User: The target is a YolD-like family protein from Paenibacillus sp. J31TS4, and the binder is an antibody Fv.

Target: MMLPEHVAEIRRHRAELEKKERPTLDEQQVSLISEAIQASLIDGTDITIKVFDMFEDRYITGRVERVDQQLRQIKLAYDGDYEWIKLSDMIGVVE

Starting design: VH: EVQLVESGGGLVQPKGSLKLSCATSGFIFKDYDMHWVRQAPGKDLEWVARIGLQLYGYATYYAASVKDRITISRDDSQSMLYLEMNSLRSEDTAMYYCVRSNNPFLPEANDFWGQGTTLTVSS VL: EIQMTQTTSSLSASLGDRVTISCRASQDIDDYLNWYQQQPDGAVKLLIYYADSLASGVPSRFSGSGSGTDYSLTITNLEQEDIATYFCQQDYSLLWTFGGGTKLEIK

Predicted complex (target, then binder):
Amino acid sequence: MMLPEHVAEIRRHRAELEKKERPTLDEQQVSLISEAIQASLIDGTDITIKVFDMFEDRYITGRVERVDQQLRQIKLAYDGDYEWIKLSDMIGVVE
Amino acid sequence: EVQLVESGGGLVQPKGSLKLSCATSGFIFKDYDMHWVRQAPGKDLEWVARIGLQLYGYATYYAASVKDRITISRDDSQSMLYLEMNSLRSEDTAMYYCVRSNNPFLPEANDFWGQGTTLTVSS
Amino acid sequence: EIQMTQTTSSLSASLGDRVTISCRASQDIDDYLNWYQQQPDGAVKLLIYYADSLASGVPSRFSGSGSGTDYSLTITNLEQEDIATYFCQQDYSLLWTFGGGTKLEIK
């Protein structure tokens, strides 16, 4: 019978083997994401952003409320809540 | 092929004005922060100014040594960067480099430097 | 403003040597530290970004290390084309600052 810490270590090792690599975006894909972010910031309209995760990508819908140049992130607002998203983690948009 | 080509340098009298240009090609200019960096003869590299993307509202930043005398600007439709300098002083004599900084949507650095243009302020 | 210090302004070494160039920041810059190579003719290129990441097209004999306030550039198997001045630069702030540079000469 394996100890709980041994099970956790095996699970962590397996998860590391299943990690996804960050997709390489070309300049045109990046430009489309940038334009969509800009449009949402100006118009206050919702967008859906595909956010990279090494295990499972996420789709997040909201409006761009702020852009932080120093930290290279945006504040995406939705339904009384918000999330800061790194620009370099954005791999797609749906408007 | 990425290119940054500075121009507009030359000999200028003290208290004069000059506008440097940087023509860029080979990349999507509007997606990069841009800088001017200078180097006086035999001296260290000195950062001068930064201008952000349209996403950042074209926010501008200046070194304290040049604040209020220098204006950085960009024209995304023509892929051009500019540096307008007024009230020139002898200490402004330097090689001026146009510098592309990283695109914030890309995880790896992709900084690129032009060849530079020389500004000489006569004493 | 964040001050960057390279205490060694000039360094002489032989071909094939291993050299290390140091850079210190006046505050923690969270690994936002770049290294640039400036050729004698004035051409500048990025070598290392984010303290230890090798820029595209740069030979693997260049490496970066350090954290917090103390950073280093190491060149192994020194070659003739490595005659240049090496600058560190912090990218932690939107206001860039450069170190004073270290000129590398082959004796």

Where is the site?

Model: It spans helical target residues from E27 to Q38 and at L87 and S88, strand residues V67 and R72, and loop residues including L25, Q69, Q70 and M90. Numbering is sequential along each chain, VH and VL included. All structures and binding effects here are model predictions, not experimental findings.

User: The starting design is the current lead. Do VH K30S, Y56F and N102T with VL A55Q do anything to binding?

Model: VH K30 hydrogen-bonds to target S31 and salt-bridges E35, VH Y56 rests on target V67, Q69 and L87, and VH N102 grazes target R72. VL A55 has no lasting contact. Yes, they weaken predicted binding. VH F56 keeps the ring's contacts, T102 meets target R72 and VL Q55 stays free, but VH S30 loses both polar links, the likeliest cost.

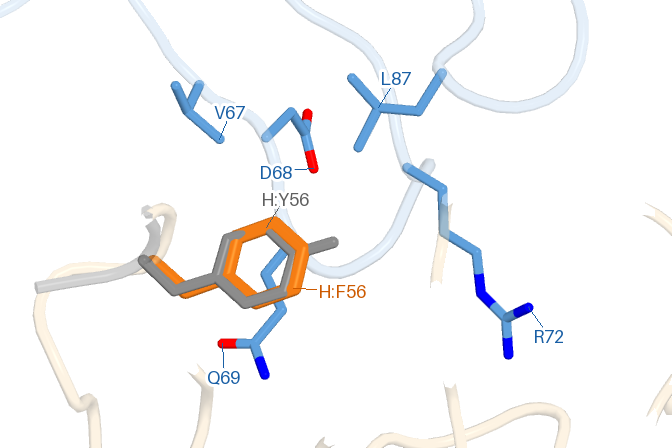
VH Y56F near target V67, Q69 and L87, with the old side chain gray, the new one orange and target residues blue. Dashes in these pictures mark polar contacts in a single prediction; the text goes by what most predictions agree on, which may be fewer bonds.

User: What does VH Y56R do to affinity?

Model: It replaces that same ring on target V67, Q69 and L87. Predicted affinity falls sharply, and no reliable pose emerges. A charged side chain probably suits the nonpolar valine and leucine poorly.

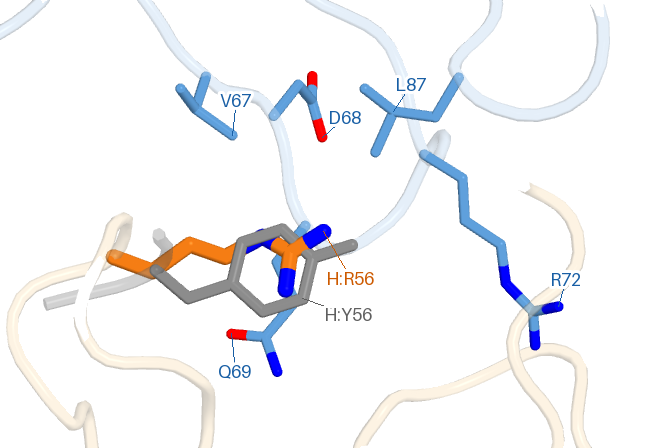
VH Y56R laid onto the earlier pose, beside target V67, Q69 and L87.

User: What would you expect from VH F27R, D31L, D33Y and Q54T?

Model: In order, the old residues brush target E27, touch S31, hydrogen-bond to Q69 and lie against Q38. Expect much weaker binding. The binder cannot be placed with confidence, so no single replacement can be blamed.

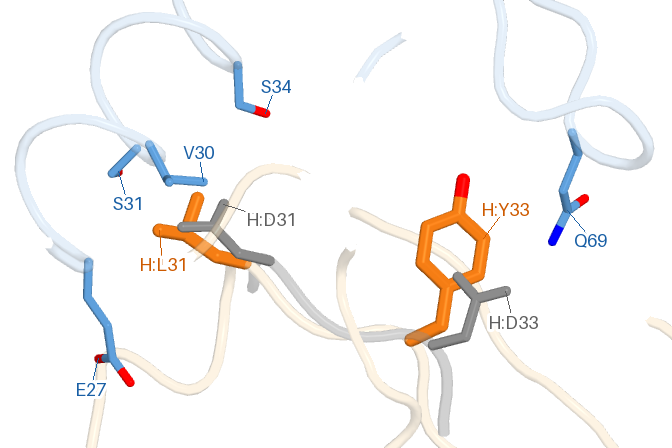
VH D33Y and D31L laid onto the earlier pose, near target S31 and Q69.

User: Does VH D33T alone affect binding at all?

Model: VH D33 hydrogen-bonds to target Q69. Yes, replacing it greatly weakens computed binding and leaves the pose uncertain. Threonine probably cannot reproduce the carboxylate's bond to the glutamine amide.

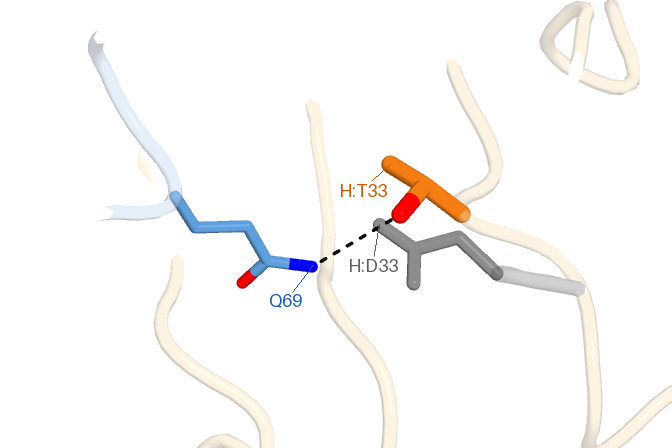
VH D33T beside target Q69.

User: What do VH D31N, Q54L, Y56H and F105Y do to affinity?

Model: The first two positions touch target S31 and Q38, VH Y56 covers the target's V67 patch, and VH F105 nestles among target V30, I33, S34 and L87. Modelled affinity drops steeply. VH N31 adds a bond to target E27's backbone, and VH L54 keeps target Q38. However, VH H56 holds only target Q69, while VH Y105 trades target I33 and S34 for M90. More polar rings plausibly spoil the hydrophobic packing.

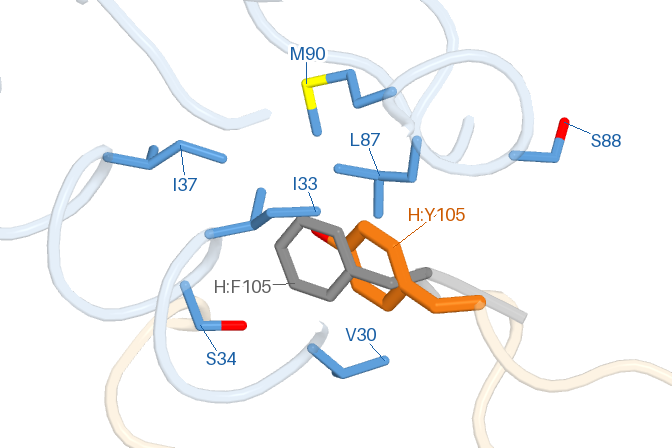
VH F105Y among target V30, I33, S34, L87 and M90.

User: What should I expect with VH I28T, D31H, Q54I and P104I?

Model: The first three positions touch target E27, S31 and Q38. VH P104 meets target R72 and L87 and bonds backbone to backbone with S88. Expect weaker binding. VH T28 and H31 hydrogen-bond to target E27 and S31, but the S88 bond disappears. Proline's rigidity may hold CDR-H3 in position for it.

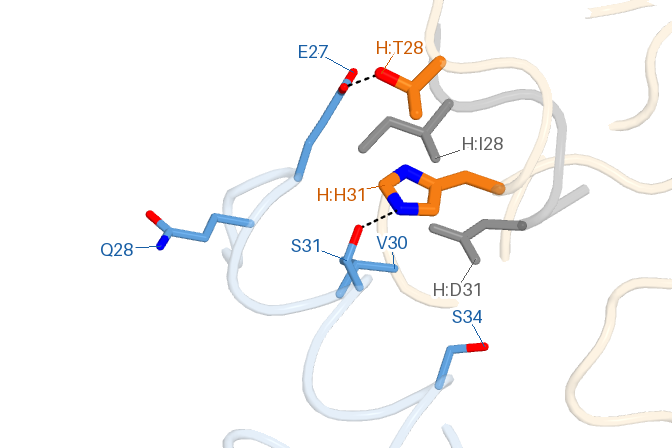
VH D31H and I28T near target E27, V30 and S31.

User: Does VH L55Q change binding?

Model: This CDR-H2 leucine lies against target I37, Q38 and V67. Yes, predicted binding is far weaker, with no dependable pose. A polar amide is probably costly to bury on this largely greasy surface.

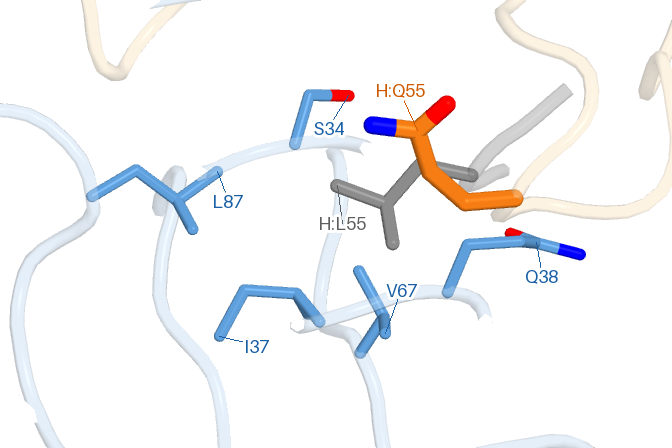
VH L55Q laid onto the earlier pose, near target I37, Q38 and V67.

User: How does affinity respond to VH D31Y, Y56M and P104F with VL D91T?

Model: The VH positions engage target S31, the V67 patch and S88, while VL D91 salt-bridges target R72. Computed affinity is much lower, and the complex is unresolved. Losing the aromatic ring, the proline or the charge pair could each contribute.

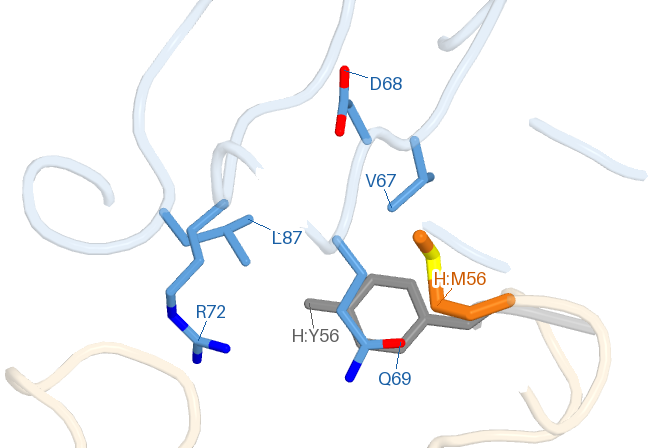
VH Y56M beside target V67, Q69 and L87.

User: What would you expect from VH D31N by itself?

Model: This CDR-H1 aspartate simply leans on target S31. Expect stronger binding, making this design the current lead. VH N31 hydrogen-bonds to target S31 and the E27 backbone, and touches V30. VH Y32 also reaches target E27, though VH K30 loses its bond to target S31. Unlike aspartate, asparagine can donate hydrogen bonds, and it removes a negative charge near a glutamate. Both probably help.

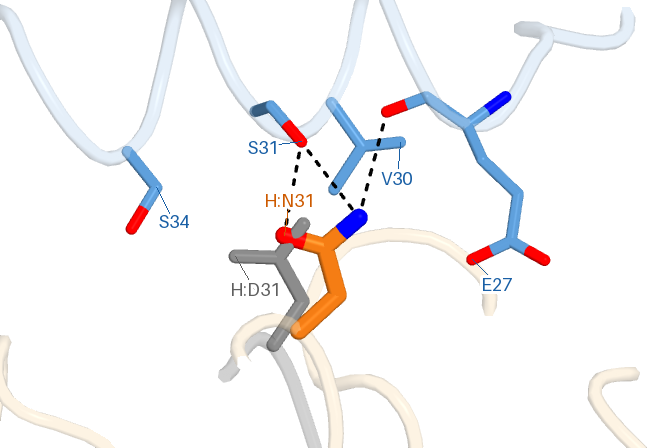
VH D31N near target E27, V30 and S31.

User: Do VH F27Y, N31D, R50A and L106I make any difference?

Model: VH F27 grazes target E27, VH N31 makes its new bonds, VH R50 sits near the like-charged target R72, and VH L106 touches target L25 and V30. Yes, modelled binding weakens greatly, without a trustworthy pose. Restoring aspartate probably contributes, and any relief of repulsion fails to compensate.

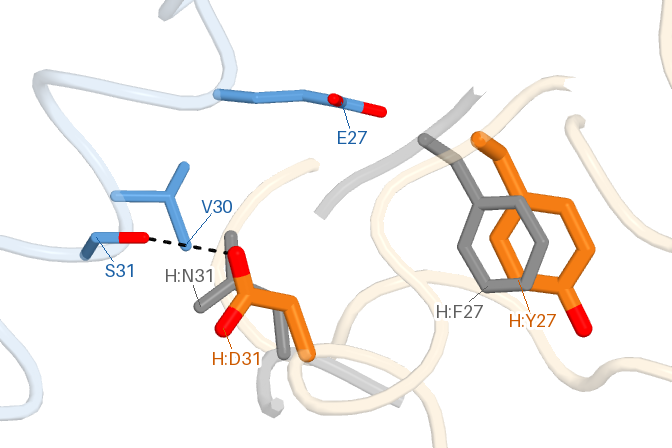
VH N31D and F27Y near target E27, V30 and S31.

User: What does VH P104L do to affinity?

Model: The proline touches target L87 and makes the backbone bond to S88. Leucine lowers predicted affinity substantially. It contacts target R72 and L87, but the bond is gone, as with isoleucine. Extra bulk apparently cannot replace that backbone geometry.

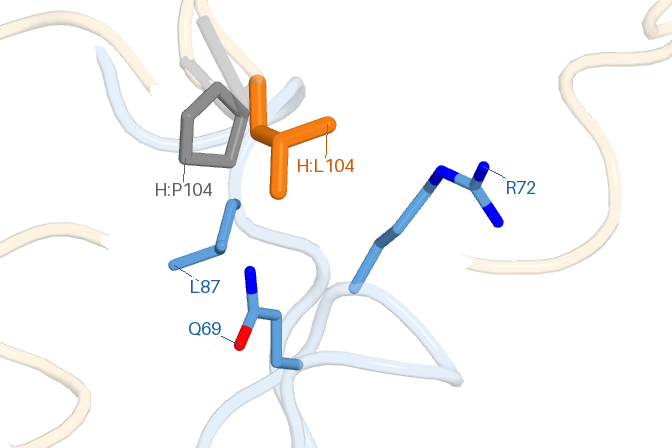
VH P104L beside target R72 and L87.

User: What would you expect from VH N31S, R50K, P104E and F105Y?

Model: In order, the old residues bond to target E27 and S31, sit near R72, bond to S88, and cover the patch around I33 and L87. Expect far weaker binding. The placement is too uncertain to read contacts, though adding a charge and a hydroxyl beside target L87 may hurt.

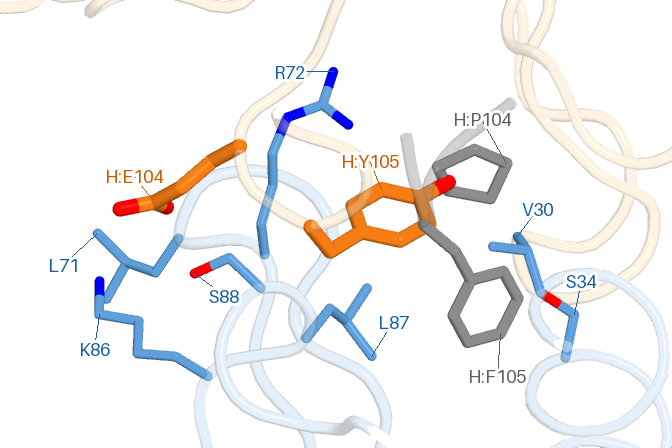
VH F105Y and P104E near target V30, R72, L87 and S88.

User: Do VH Y56F, F105L and D111A with VL D31G alter binding?

Model: VH Y56 touches target V67 and Q69, and VH F105 touches target V30, I33, S34, I37 and L87. Neither aspartate makes stable contact. Not really: the prediction is neutral, and the current lead stays. VH F56 adds target L87, while VH L105 exchanges target I37 for M90. Staying hydrophobic seems sufficient in this combination.

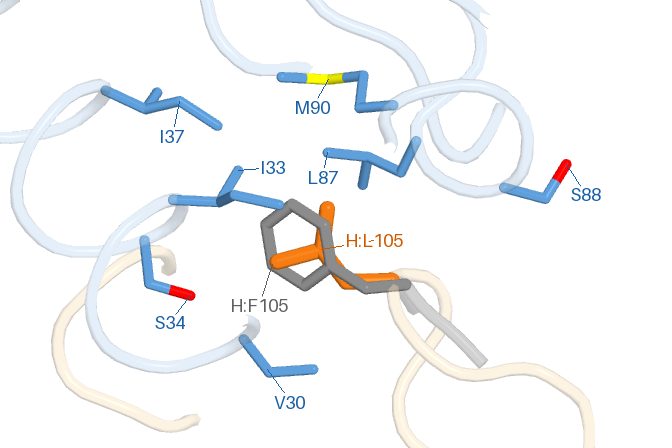
VH F105L among target V30, I33, L87 and M90.

User: What do VH L53A, Y56F, L106N and D111P do to affinity?

Model: VH L53 and D111 have no persistent target partner. VH Y56 touches target V67 and Q69, and VH L106 touches target L25 and V30. Predicted affinity rises, so all four join the current lead. VH N106 hydrogen-bonds to target L25's backbone, VH F56 reaches target L87, and VH Q54 gains a backbone bond to target Q38. These may explain the gain, but no replacement is isolated, and the other two could reshape their loops.

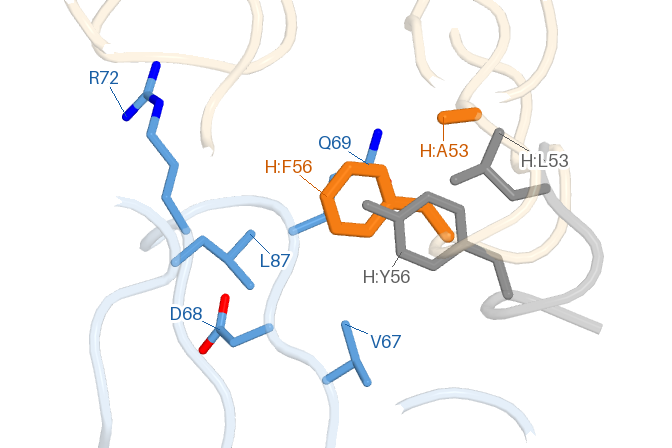
VH Y56F and L53A with target V67, Q69 and L87.

User: What should I expect from VH I28H and F56S with VL D30W and D91Q?

Model: VH I28 touches target E27 and Q28, VH F56 covers the target's V67 patch, VL D30 is free, and VL D91 pairs with target R72. Expect much weaker binding. VH H28 adds hydrogen bonds and VL W30 stays free, but VH S56 retains only target Q69, and VL Q91 lacks the salt bridge. Those losses probably dominate.

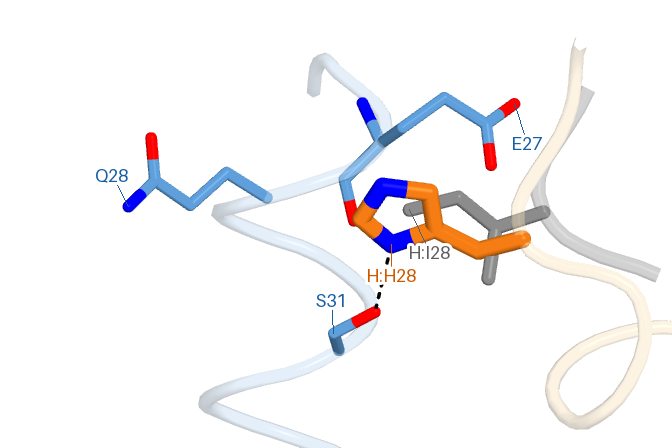
VH I28H near target E27, Q28 and S31.

User: Do VH F27K and Y32S with VL D30E and Y32S do anything to binding?

Model: VH F27 skims target E27, VH Y32 hydrogen-bonds to it, VL D30 is free, and VL Y32 rests on target R72. Not really: computed binding holds steady, so the current lead stays. Neither serine keeps contact, but VH K27, N31 and N103 make new contacts with target E27, possibly compensating.

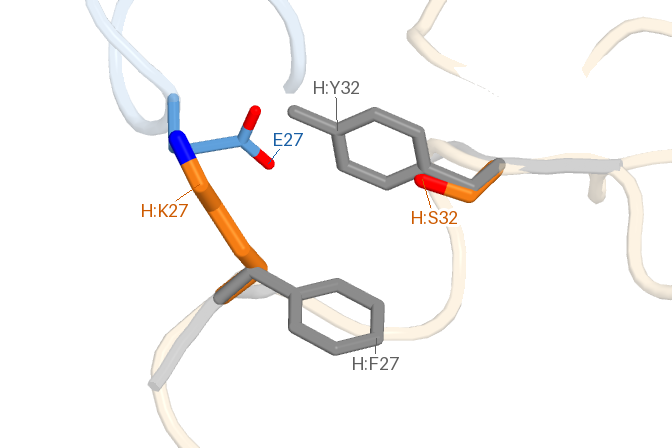
VH F27K and Y32S beside target E27.

User: Which design is best overall?

Model: The one carrying VH D31N, L53A, Y56F, L106N and D111P. It is predicted to bind better than the start, with a confidently modelled interface.

Final design: VH: EVQLVESGGGLVQPKGSLKLSCATSGFIFKNYDMHWVRQAPGKDLEWVARIGAQLFGYATYYAASVKDRITISRDDSQSMLYLEMNSLRSEDTAMYYCVRSNNPFNPEANPFWGQGTTLTVSS VL: EIQMTQTTSSLSASLGDRVTISCRASQDIDDYLNWYQQQPDGAVKLLIYYADSLASGVPSRFSGSGSGTDYSLTITNLEQEDIATYFCQQDYSLLWTFGGGTKLEIK

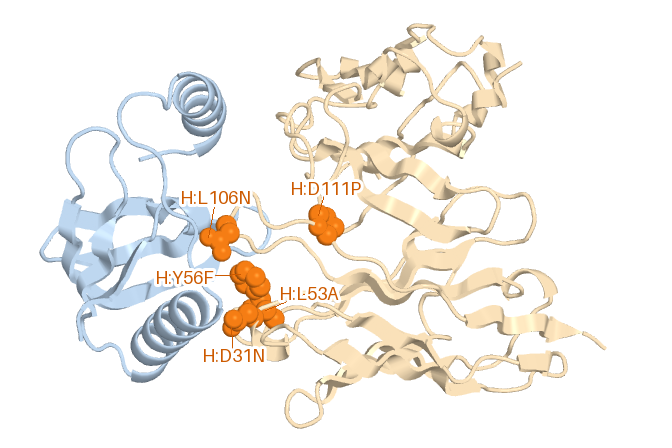
The final complex, with the target pale blue, the binder pale orange and side chains that differ from the start as orange spheres.

User: What does this target want from a binder?

Model: The predictions favor a hydrophobic center, with VH L55, F56 and F105 covering target V30, I33, I37, V67 and L87. Tyrosine also serves at VH 56, and leucine appears tolerable at VH 105.

Around it, they favor specific polar partners: a neutral amide at VH 31 for target E27 and S31, aspartate at VH 33 for target Q69, and proline at VH 104 for the backbone bond to target S88. Combined replacements suggest, less firmly, keeping the salt bridges from VH K30 to target E35 and VL D91 to target R72, and offering VH N106 to target L25's backbone.

They disfavor charged or strongly polar side chains in the center, and added bulk that costs the backbone hydrogen bond.